Researcher: The surface this minibinder covers is an exposed strand near the start of the target, the loop after it and a neighbouring hydrophobic patch. The target is a MliC family protein from Paludibaculum.

Target sequence: MLLASTLASATDLVVTLPGSKLLSRKVVQYSCDASAVKIGLPAVPFDVEYINGSGNNLATVPILGGLLIFANVSSASGARYAAQQYIWWEAKGSATLYLDSPAQKDKSVCQPVTRK

Starting binder: DDRTEIRFRLAVPPDEALDAARTVLSAMGPDVDRATALLRPADGPPRSATLELVERRRVDGRVFPWYRYRLN

Predicted complex (target, then binder):
């Protein structure tokens, strides 16, 4: 018998904002280097959704079999997003996931994938 | 209507989903005083919460609204 319930928990979240807000949503598929699985990214190409509105931005990134919501934070270069201990840094057409700790050097560099 | 819904499927318990809702609101609604979060866990009753502006905080040179939540 195959056990289907291997995830610890799942929650659907709906956030309702007052007023009609102009949001843009853009999905970018990434393929990452060999370090992806070690840091918690999928081993196969995966989608990141960027949600932008009113100058504030979110990115949703699959990590450890779940979906983590990253919020844009200040950056001297590129677009930097933070969630828990992770930083998702987008610059010059690529993105890097790394841990927000000087003691941790693990990172994975990801490139957008063009599909037909 | 005159509201905007943003939907996510998370792999976290409801309490962590509420923390995620604050993150979403802080990032997407800097001019928002109040918003609603609906949480539908896979194995529990649905929950609704109201997020209300408490203060604005500076984080990494940006000003973020800080919300508390109240279960309805």
């Amino acid at each position: 018998m195959l056990l289907a319930s291997t995830l610890a928990s799942a929650t659907d979240l709906v956030v309702t904002l007052p007023g009609s807000k102009l949001l843009s949503r853009k999905v970018v598929q990434y393929s990452c280097d060999a370090s992806a699985v070690k840091i918690g990214l999928p081993a196969v190409p995966f989608d990141v959704e960027y949600i932008n509105g009113s100058g504030n931005n979110l990115a949703t990134v699959p990590i450890l079999g779940g979906l983590l919501i990253f919020a844009n934070v200040s950056s001297a270069s590129g677009a930097r997003y933070a969630a828990q201990q992770y930083i998702w840094w987008e610059a010059k057409g690529s993105a890097t996931l790394y841990l927000d700790s000087p003691a941790q050097k693990d990172k994975s560099v990801c490139q957008p994938v063009t599909r037909k | 209507d005159d509201r905007t819904e943003i939907r996510f499927r998370l792999a976290v318990p409801p309490d962590e989903a509420l923390d995620a809702a604050r993150t979403v609101l802080s990032a997407m609604g800097p001019d928002v005083d109040r918003a609603t979060a609906l949480l539908r866990p896979a194995d529990g009753p649905p929950r609704s919460a109201t997020l209300e502006l408490v203060e604005r905080r500076r984080v990494d040179g940006r000003v973020f609204p800080w919300y508390r939540y109240r279960l309805n």

Modeller: Every structure and binding effect here is computed, not measured. The binder's first and second strands flank that target strand, while its helix lies over the patch.

Researcher: Each trial alters binder residues in the best design so far. The first puts valine in place of Ala42, backbone-paired with target Ala10, and alanine in place of Arg62, which contacts target Asn72 and Val73. Would binding be worse or better?

Modeller: Neither, by prediction, so the starting design stays. Val42 adds packing against target Ala10, while Ala62 has no lasting contact. The effects may cancel.

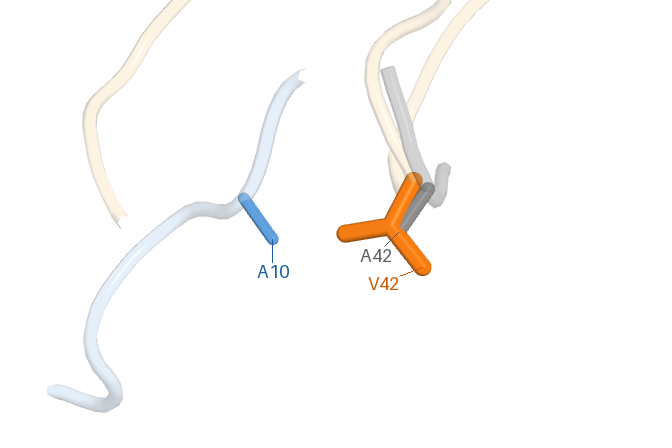
Valine (orange) in place of binder Ala42 (gray), with target Ala10 (blue). In every panel, a dashed line is a polar contact in that particular model; only those that persist from model to model count as bonds in the text.

Researcher: Take alanine in place of Asp2, backbone-bonded to target Gly19, and glycine in place of Ala11, which grazes the target around Ser9 and Leu67. Should we expect improvement from these loop replacements?

Modeller: Yes, improvement is expected, and both carry forward. Ala2 keeps the bond and rests against target Gly19 and Ser20; Gly11 still makes only light contact. Closer packing or a freer turn could be responsible.

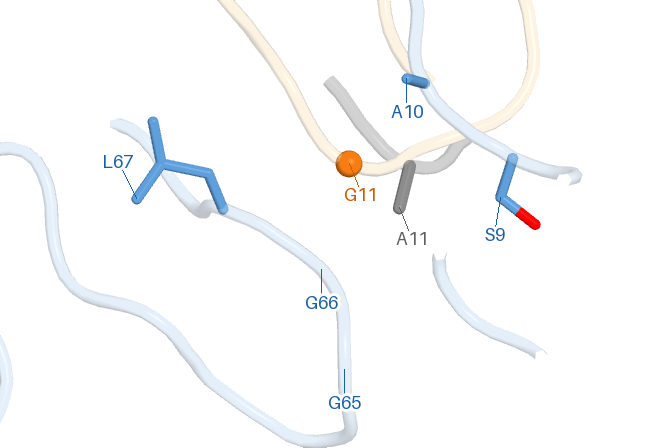
Glycine in place of binder Ala11, with target Ser9, Ala10 and Gly65 to Leu67.

Researcher: What happens with histidine in place of that new Ala2, and tyrosine in place of Ala21, which faces target Leu13 from the helix?

Modeller: Predicted binding gets weaker. His2 keeps alanine's contacts and Tyr21 also reaches target Val15, but binder Thr36 loses its pairing with target Thr16. The added bulk may displace the second strand.

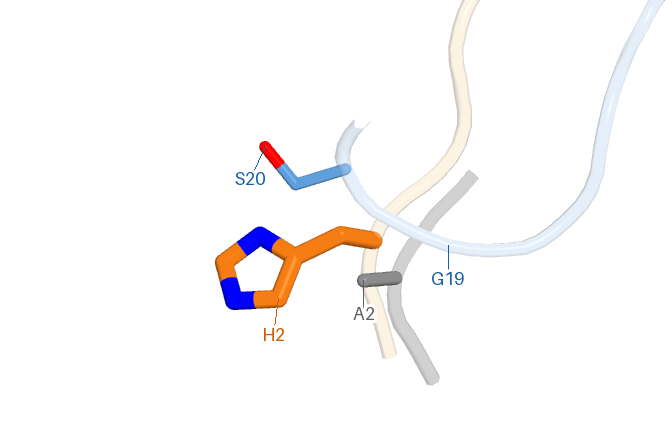
Histidine in place of binder Ala2, with target Gly19 and Ser20.

Researcher: What is your verdict on threonine in place of Pro13, skimming target Ser9 and Thr11, with methionine in place of Val32, against target Pro18?

Modeller: Neutral; modelled binding is flat, and neither is kept. Both loop residues touch what their predecessors did, suggesting some tolerance there.

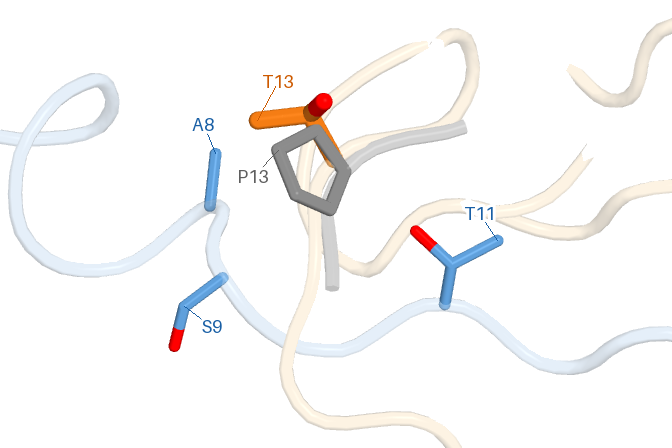
Threonine in place of binder Pro13, with target Ala8, Ser9 and Thr11.

Researcher: In the second strand, binder Thr36 pairs its backbone with target Thr16. Hypothetically, would asparagine in place of Thr36 make binding worse or better?

Modeller: Far worse, in the prediction, with no reliable placement for the binder. Threonine's branched side chain favors a strand shape and asparagine does not, so the pairing may lose its support.

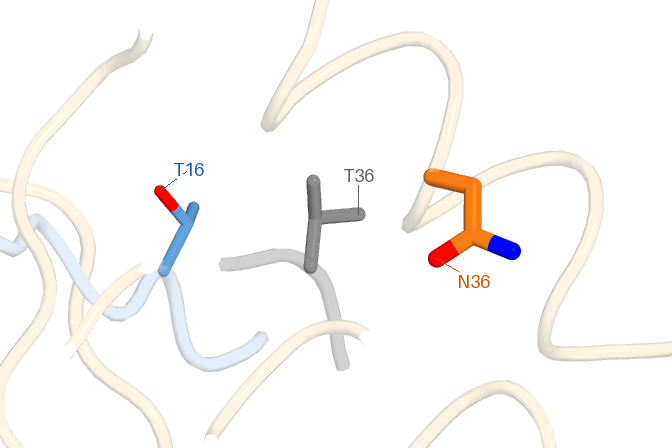
Asparagine in place of binder Thr36, overlaid on the earlier design's pose, with target Thr16.

Researcher: Binder Phe8 sits among target Leu13, Ile51, Thr60 and Ile69, and binder Arg40 pairs with target Asp12. Should tyrosine in place of Phe8 and tryptophan in place of Arg40 improve things?

Modeller: No, expect a steep decline. Both keep those contacts, and Trp40 adds target Val14, so the contacts explain little. Burying tyrosine's hydroxyl may be costly, but tryptophan could also be responsible.

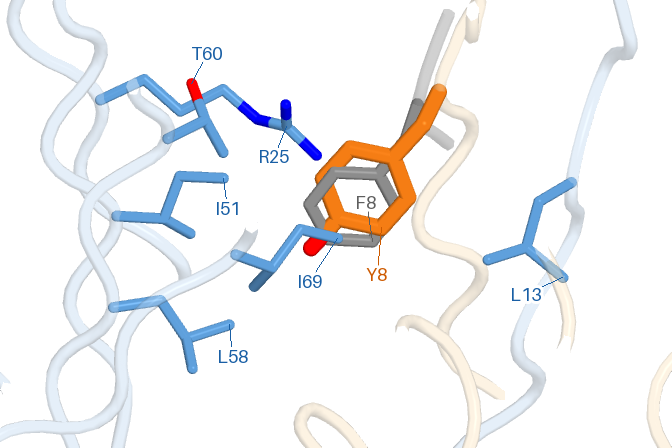
Tyrosine in place of binder Phe8, with target Leu13, Ile51, Thr60 and Ile69.

Researcher: What happens with isoleucine in place of Val12, whose backbone bonds to target Ser9 and Thr11, and valine in place of Pro13, which brushes both?

Modeller: Predicted binding is roughly unchanged, so neither stays. Ile12 retains only the bond to target Thr11, and Val13 has no persistent contact. The bond to target Ser9 appears dispensable.

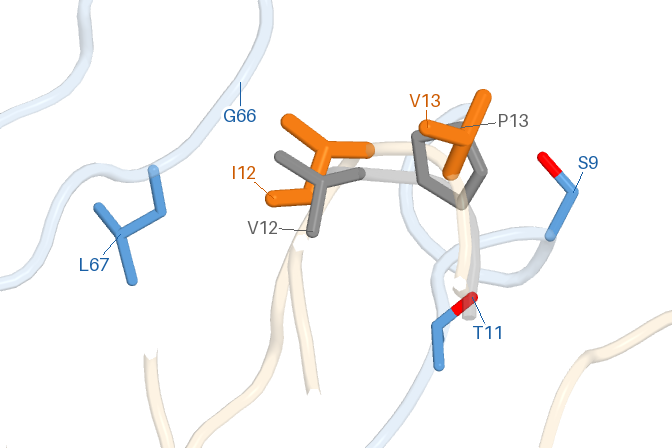
Isoleucine and valine in place of binder Val12 and Pro13, with target Ser9, Thr11, Gly66 and Leu67.

Researcher: Binder Ile6 pairs with target Val15 and leans on target Leu23. How would you judge tryptophan in place of Ile6, with aspartate in place of Arg40, opposite target Asp12?

Modeller: Very unfavorable; computed binding drops sharply, and no dependable complex emerges. Tryptophan may crowd the first strand, or aspartate may repel target Asp12.

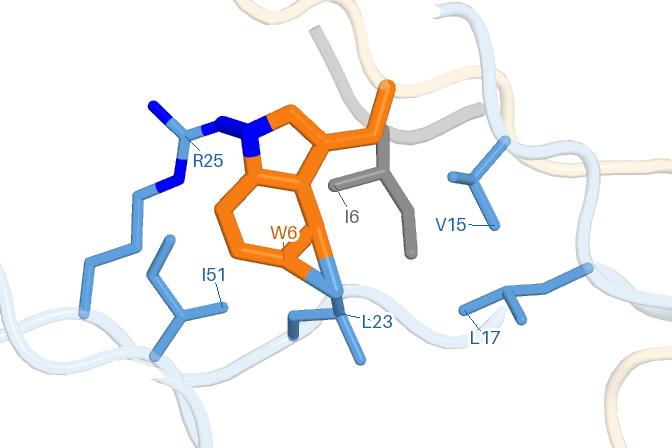
Tryptophan in place of binder Ile6, with target Val15, Leu17, Leu23, Arg25 and Ile51.

Researcher: Consider isoleucine in place of Arg7, which contacts target Val14 and Arg25, and phenylalanine in place of Arg34, just reaching target Pro18. Worse or better?

Modeller: Much worse, by prediction, and the binder's position becomes uncertain. Trading two charged strand residues for hydrophobic ones might disturb the fold, though neither can be singled out.

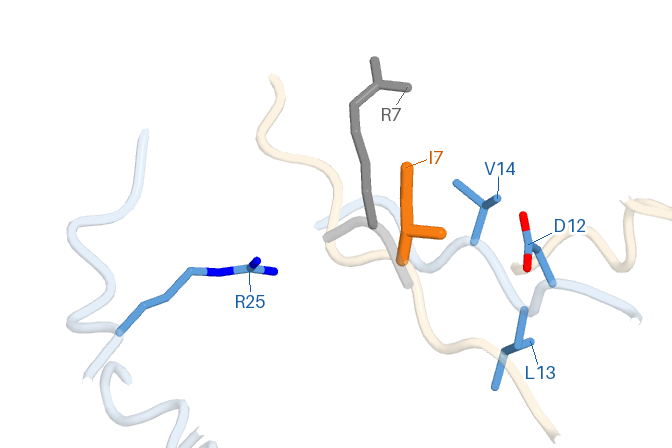
Isoleucine in place of binder Arg7, with target Asp12, Leu13, Val14 and Arg25.

Researcher: Should we expect a gain from glutamate in place of Ala35, a second-strand residue lightly touching target Thr16 and Leu17?

Modeller: No, expect no meaningful change, and it is not kept. Glu35 only grazes target Thr16, so its charge probably remains in water.

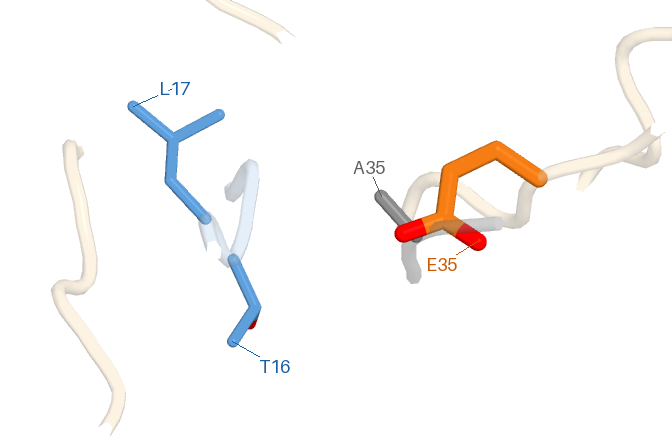
Glutamate in place of binder Ala35, with target Thr16 and Leu17.

Researcher: What happens with leucine in place of Arg7, beside target Val14, and tyrosine in place of Phe8, in the hydrophobic patch?

Modeller: Predicted binding gets far weaker, without a trustworthy bound arrangement. Each position has now featured in two steep declines, which suggests sensitivity, but neither has changed alone.

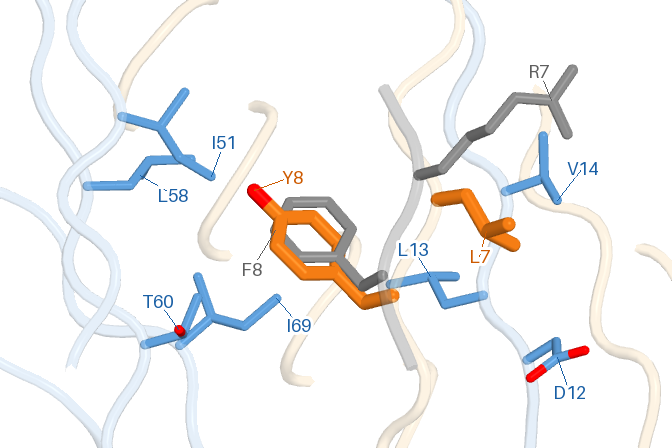
Leucine and tyrosine in place of binder Arg7 and Phe8, with target Leu13, Val14, Ile51 and Ile69.

Researcher: Binder Thr4 pairs with target Leu17 and Gly19, and its side chain bonds to the backbone of target Gly19 and Lys21. Your verdict on aspartate in place of Thr4?

Modeller: Strongly unfavorable; modelled binding falls a long way. Asp4 keeps only the pairing with target Leu17, and binder Ala2 lets go of target Gly19. The loop's carbonyls probably want a hydrogen-bond donor, which charged aspartate lacks.

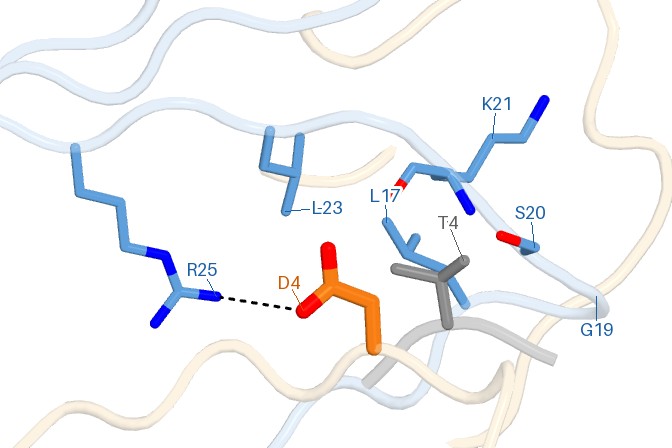
Aspartate in place of binder Thr4, with target Leu17, Gly19, Ser20 and Lys21.

Researcher: Would binding be worse or better with phenylalanine in place of Pro14, which brushes target Thr11 from the helix's start, and alanine in place of Leu38, paired with target Val14?

Modeller: Worse, according to the prediction. Ala38 keeps the pairing and Phe14's backbone bonds to target Thr11, but the helix loses packing against target Leu13 and Leu58. Either replacement might unsettle the helix.

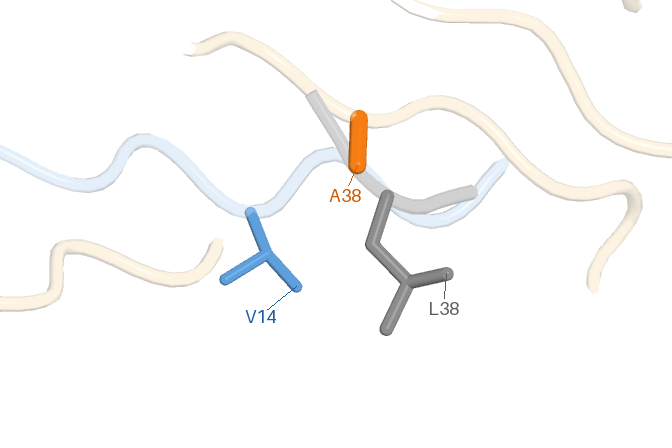
Alanine in place of binder Leu38, with target Val14.

Researcher: Binder Arg9 forms a salt bridge with target Asp12. If we introduced glutamate in place of Arg9, should the binder improve?

Modeller: No, expect about the same, so arginine stays. Glu9 puts a like charge near target Asp12 at no evident cost, perhaps because water screens the pair.

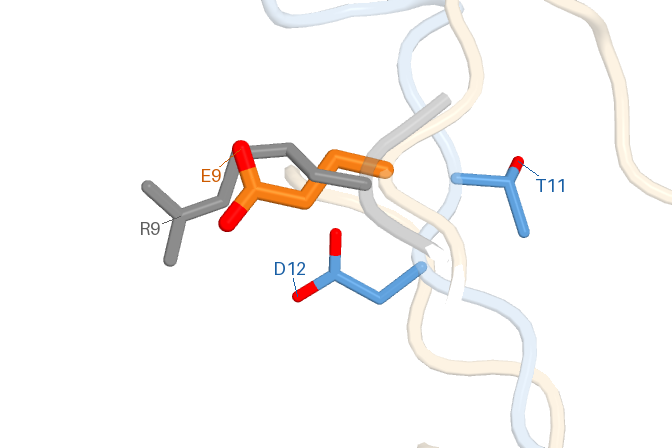
Glutamate in place of binder Arg9, with target Thr11 and Asp12.

Researcher: What happens with tyrosine in place of Leu25, a helix residue skimming target Leu17, and methionine in place of Thr36, paired with target Thr16?

Modeller: Computed binding weakens greatly, leaving no clear docking position. Methionine, like asparagine, lacks threonine's branching next to the backbone, which fits the strand explanation, though bulky Tyr25 may contribute.

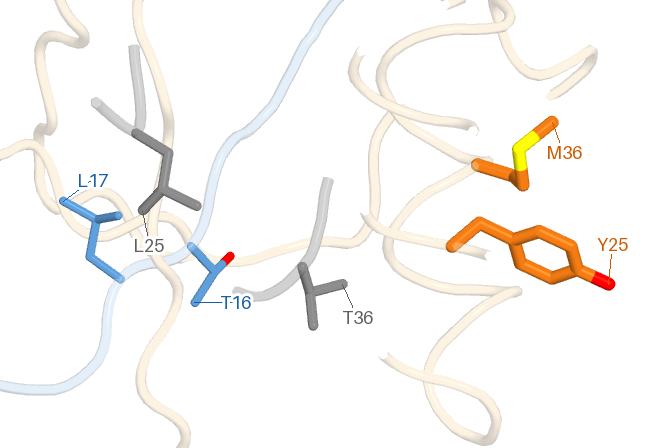
Methionine and tyrosine in place of binder Thr36 and Leu25, overlaid on the earlier design's pose, with target Thr16 and Leu17.

Researcher: What verdict would you give asparagine in place of Ala21, where the helix meets target Leu13?

Modeller: Very unfavorable; predicted binding plunges. Asn21 merely brushes target Leu67 to Ile69, binder Leu10 loses target Ile69, and binder Val24 loses target Val15. A larger, polar group probably fits this tight hydrophobic spot poorly and shifts the binder.

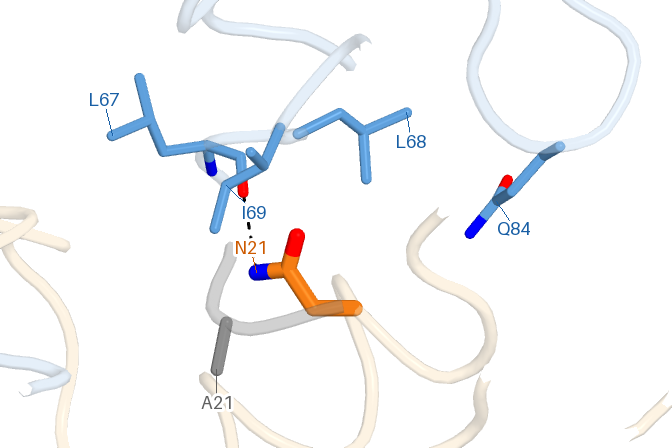
Asparagine in place of binder Ala21, with the old binder overlaid on the new pose, beside target Leu67, Leu68, Ile69 and Gln84.

Researcher: Take arginine in place of Glu5, against target Val14 and Thr16, and proline in place of Val24, against target Val15, Leu58 and Ile69. Would that be worse or better?

Modeller: Worse, as modelled. Arg5 keeps both contacts, while Pro24 retains only target Ile69. Proline tends to disrupt helices, making it the likelier cause, though this trial doesn't isolate it.

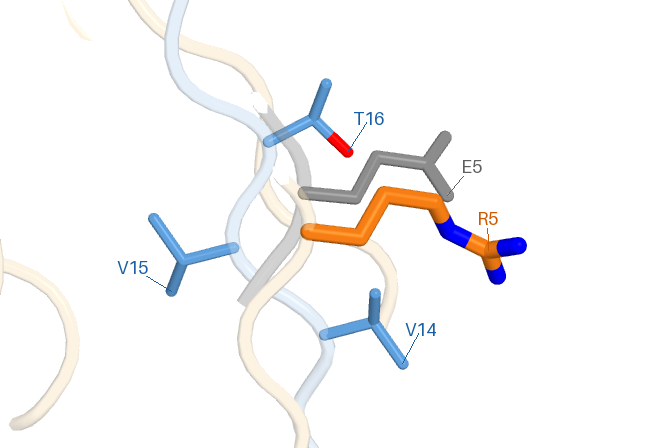
Arginine in place of binder Glu5, with target Val14, Val15 and Thr16.

Researcher: Should we expect improvement from glutamine in place of Thr4, which hydrogen-bonds to target Leu17, Gly19 and Lys21?

Modeller: Yes, a gain is expected, and this becomes the best design so far. Gln4 stays paired with target Leu17, lies against it and target Gly19, and bonds to the backbone of target Pro18 and Lys21. Its neutral amide plausibly supplies the donor that aspartate lacks, with more reach than threonine.

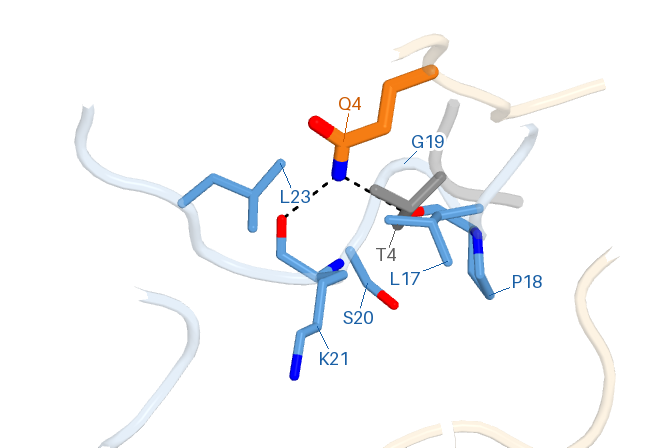
Glutamine in place of binder Thr4, with target Leu17 to Lys21 and Leu23.

Researcher: In the binder's helix, Met28 now touches target Leu17, Lys21, Gly53 and Leu58, while Phe64 in its fourth strand has no stable contact. What happens with phenylalanine in place of Met28 and isoleucine in place of Phe64?

Modeller: Predicted binding improves, and both are kept. Phe28 settles against target Leu17, Lys21 and Leu23, and Ile64 reaches target Asn56. The rigid ring may suit those leucines, but the credit cannot be divided.

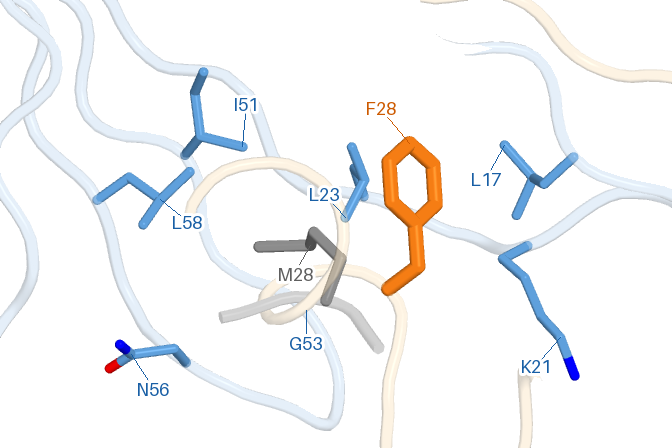
Phenylalanine in place of binder Met28, with target Leu17, Lys21, Leu23, Gly53 and Leu58.

Researcher: Which design is best overall?

Modeller: That one, predicted to bind far better than the start. It carries Ala2, Gln4, Gly11, Phe28 and Ile64.

Final binder: DARQEIRFRLGVPPDEALDAARTVLSAFGPDVDRATALLRPADGPPRSATLELVERRRVDGRVIPWYRYRLN

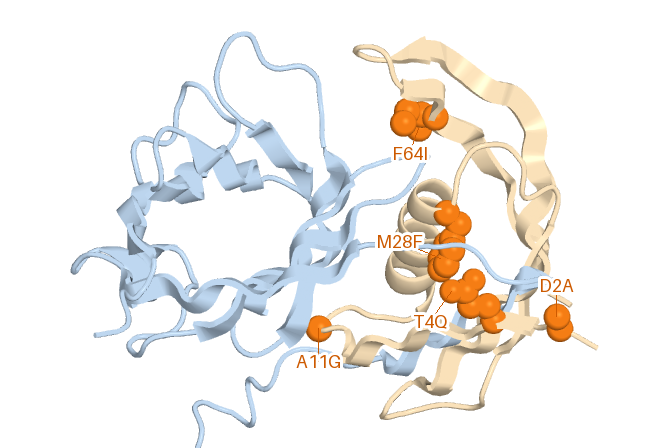
The final complex, with the target pale blue, the binder pale orange and side chains that differ from the start as orange spheres.

Researcher: What does this target want from a binder?

Modeller: The predictions favor backbone pairing along both sides of its exposed strand, through binder positions 4, 6, 8 and 10 on one side and 36, 38, 40 and 42 on the other. They favor strand-forming threonine at 36 and a neutral hydrogen-bond donor at 4, with glutamine the best tried.

Over the hydrophobic patch they favor fitted nonpolar binder residues: Phe8, Leu10, a small Ala21 and Val24, with Ile6 alongside, although only Ala21 is tested alone. Phe28 with Ile64, and Ala2 with Gly11, help as pairs. The charge at binder position 9 and the side chains at 13 and 35 seem to matter little.

They argue against aspartate at binder position 4 and asparagine at 21 or 36. Less certainly, since these come from paired replacements, they discourage bulk at 6 or 21, a hydroxyl at 8, proline in mid-helix, and giving up Arg7 or Arg40.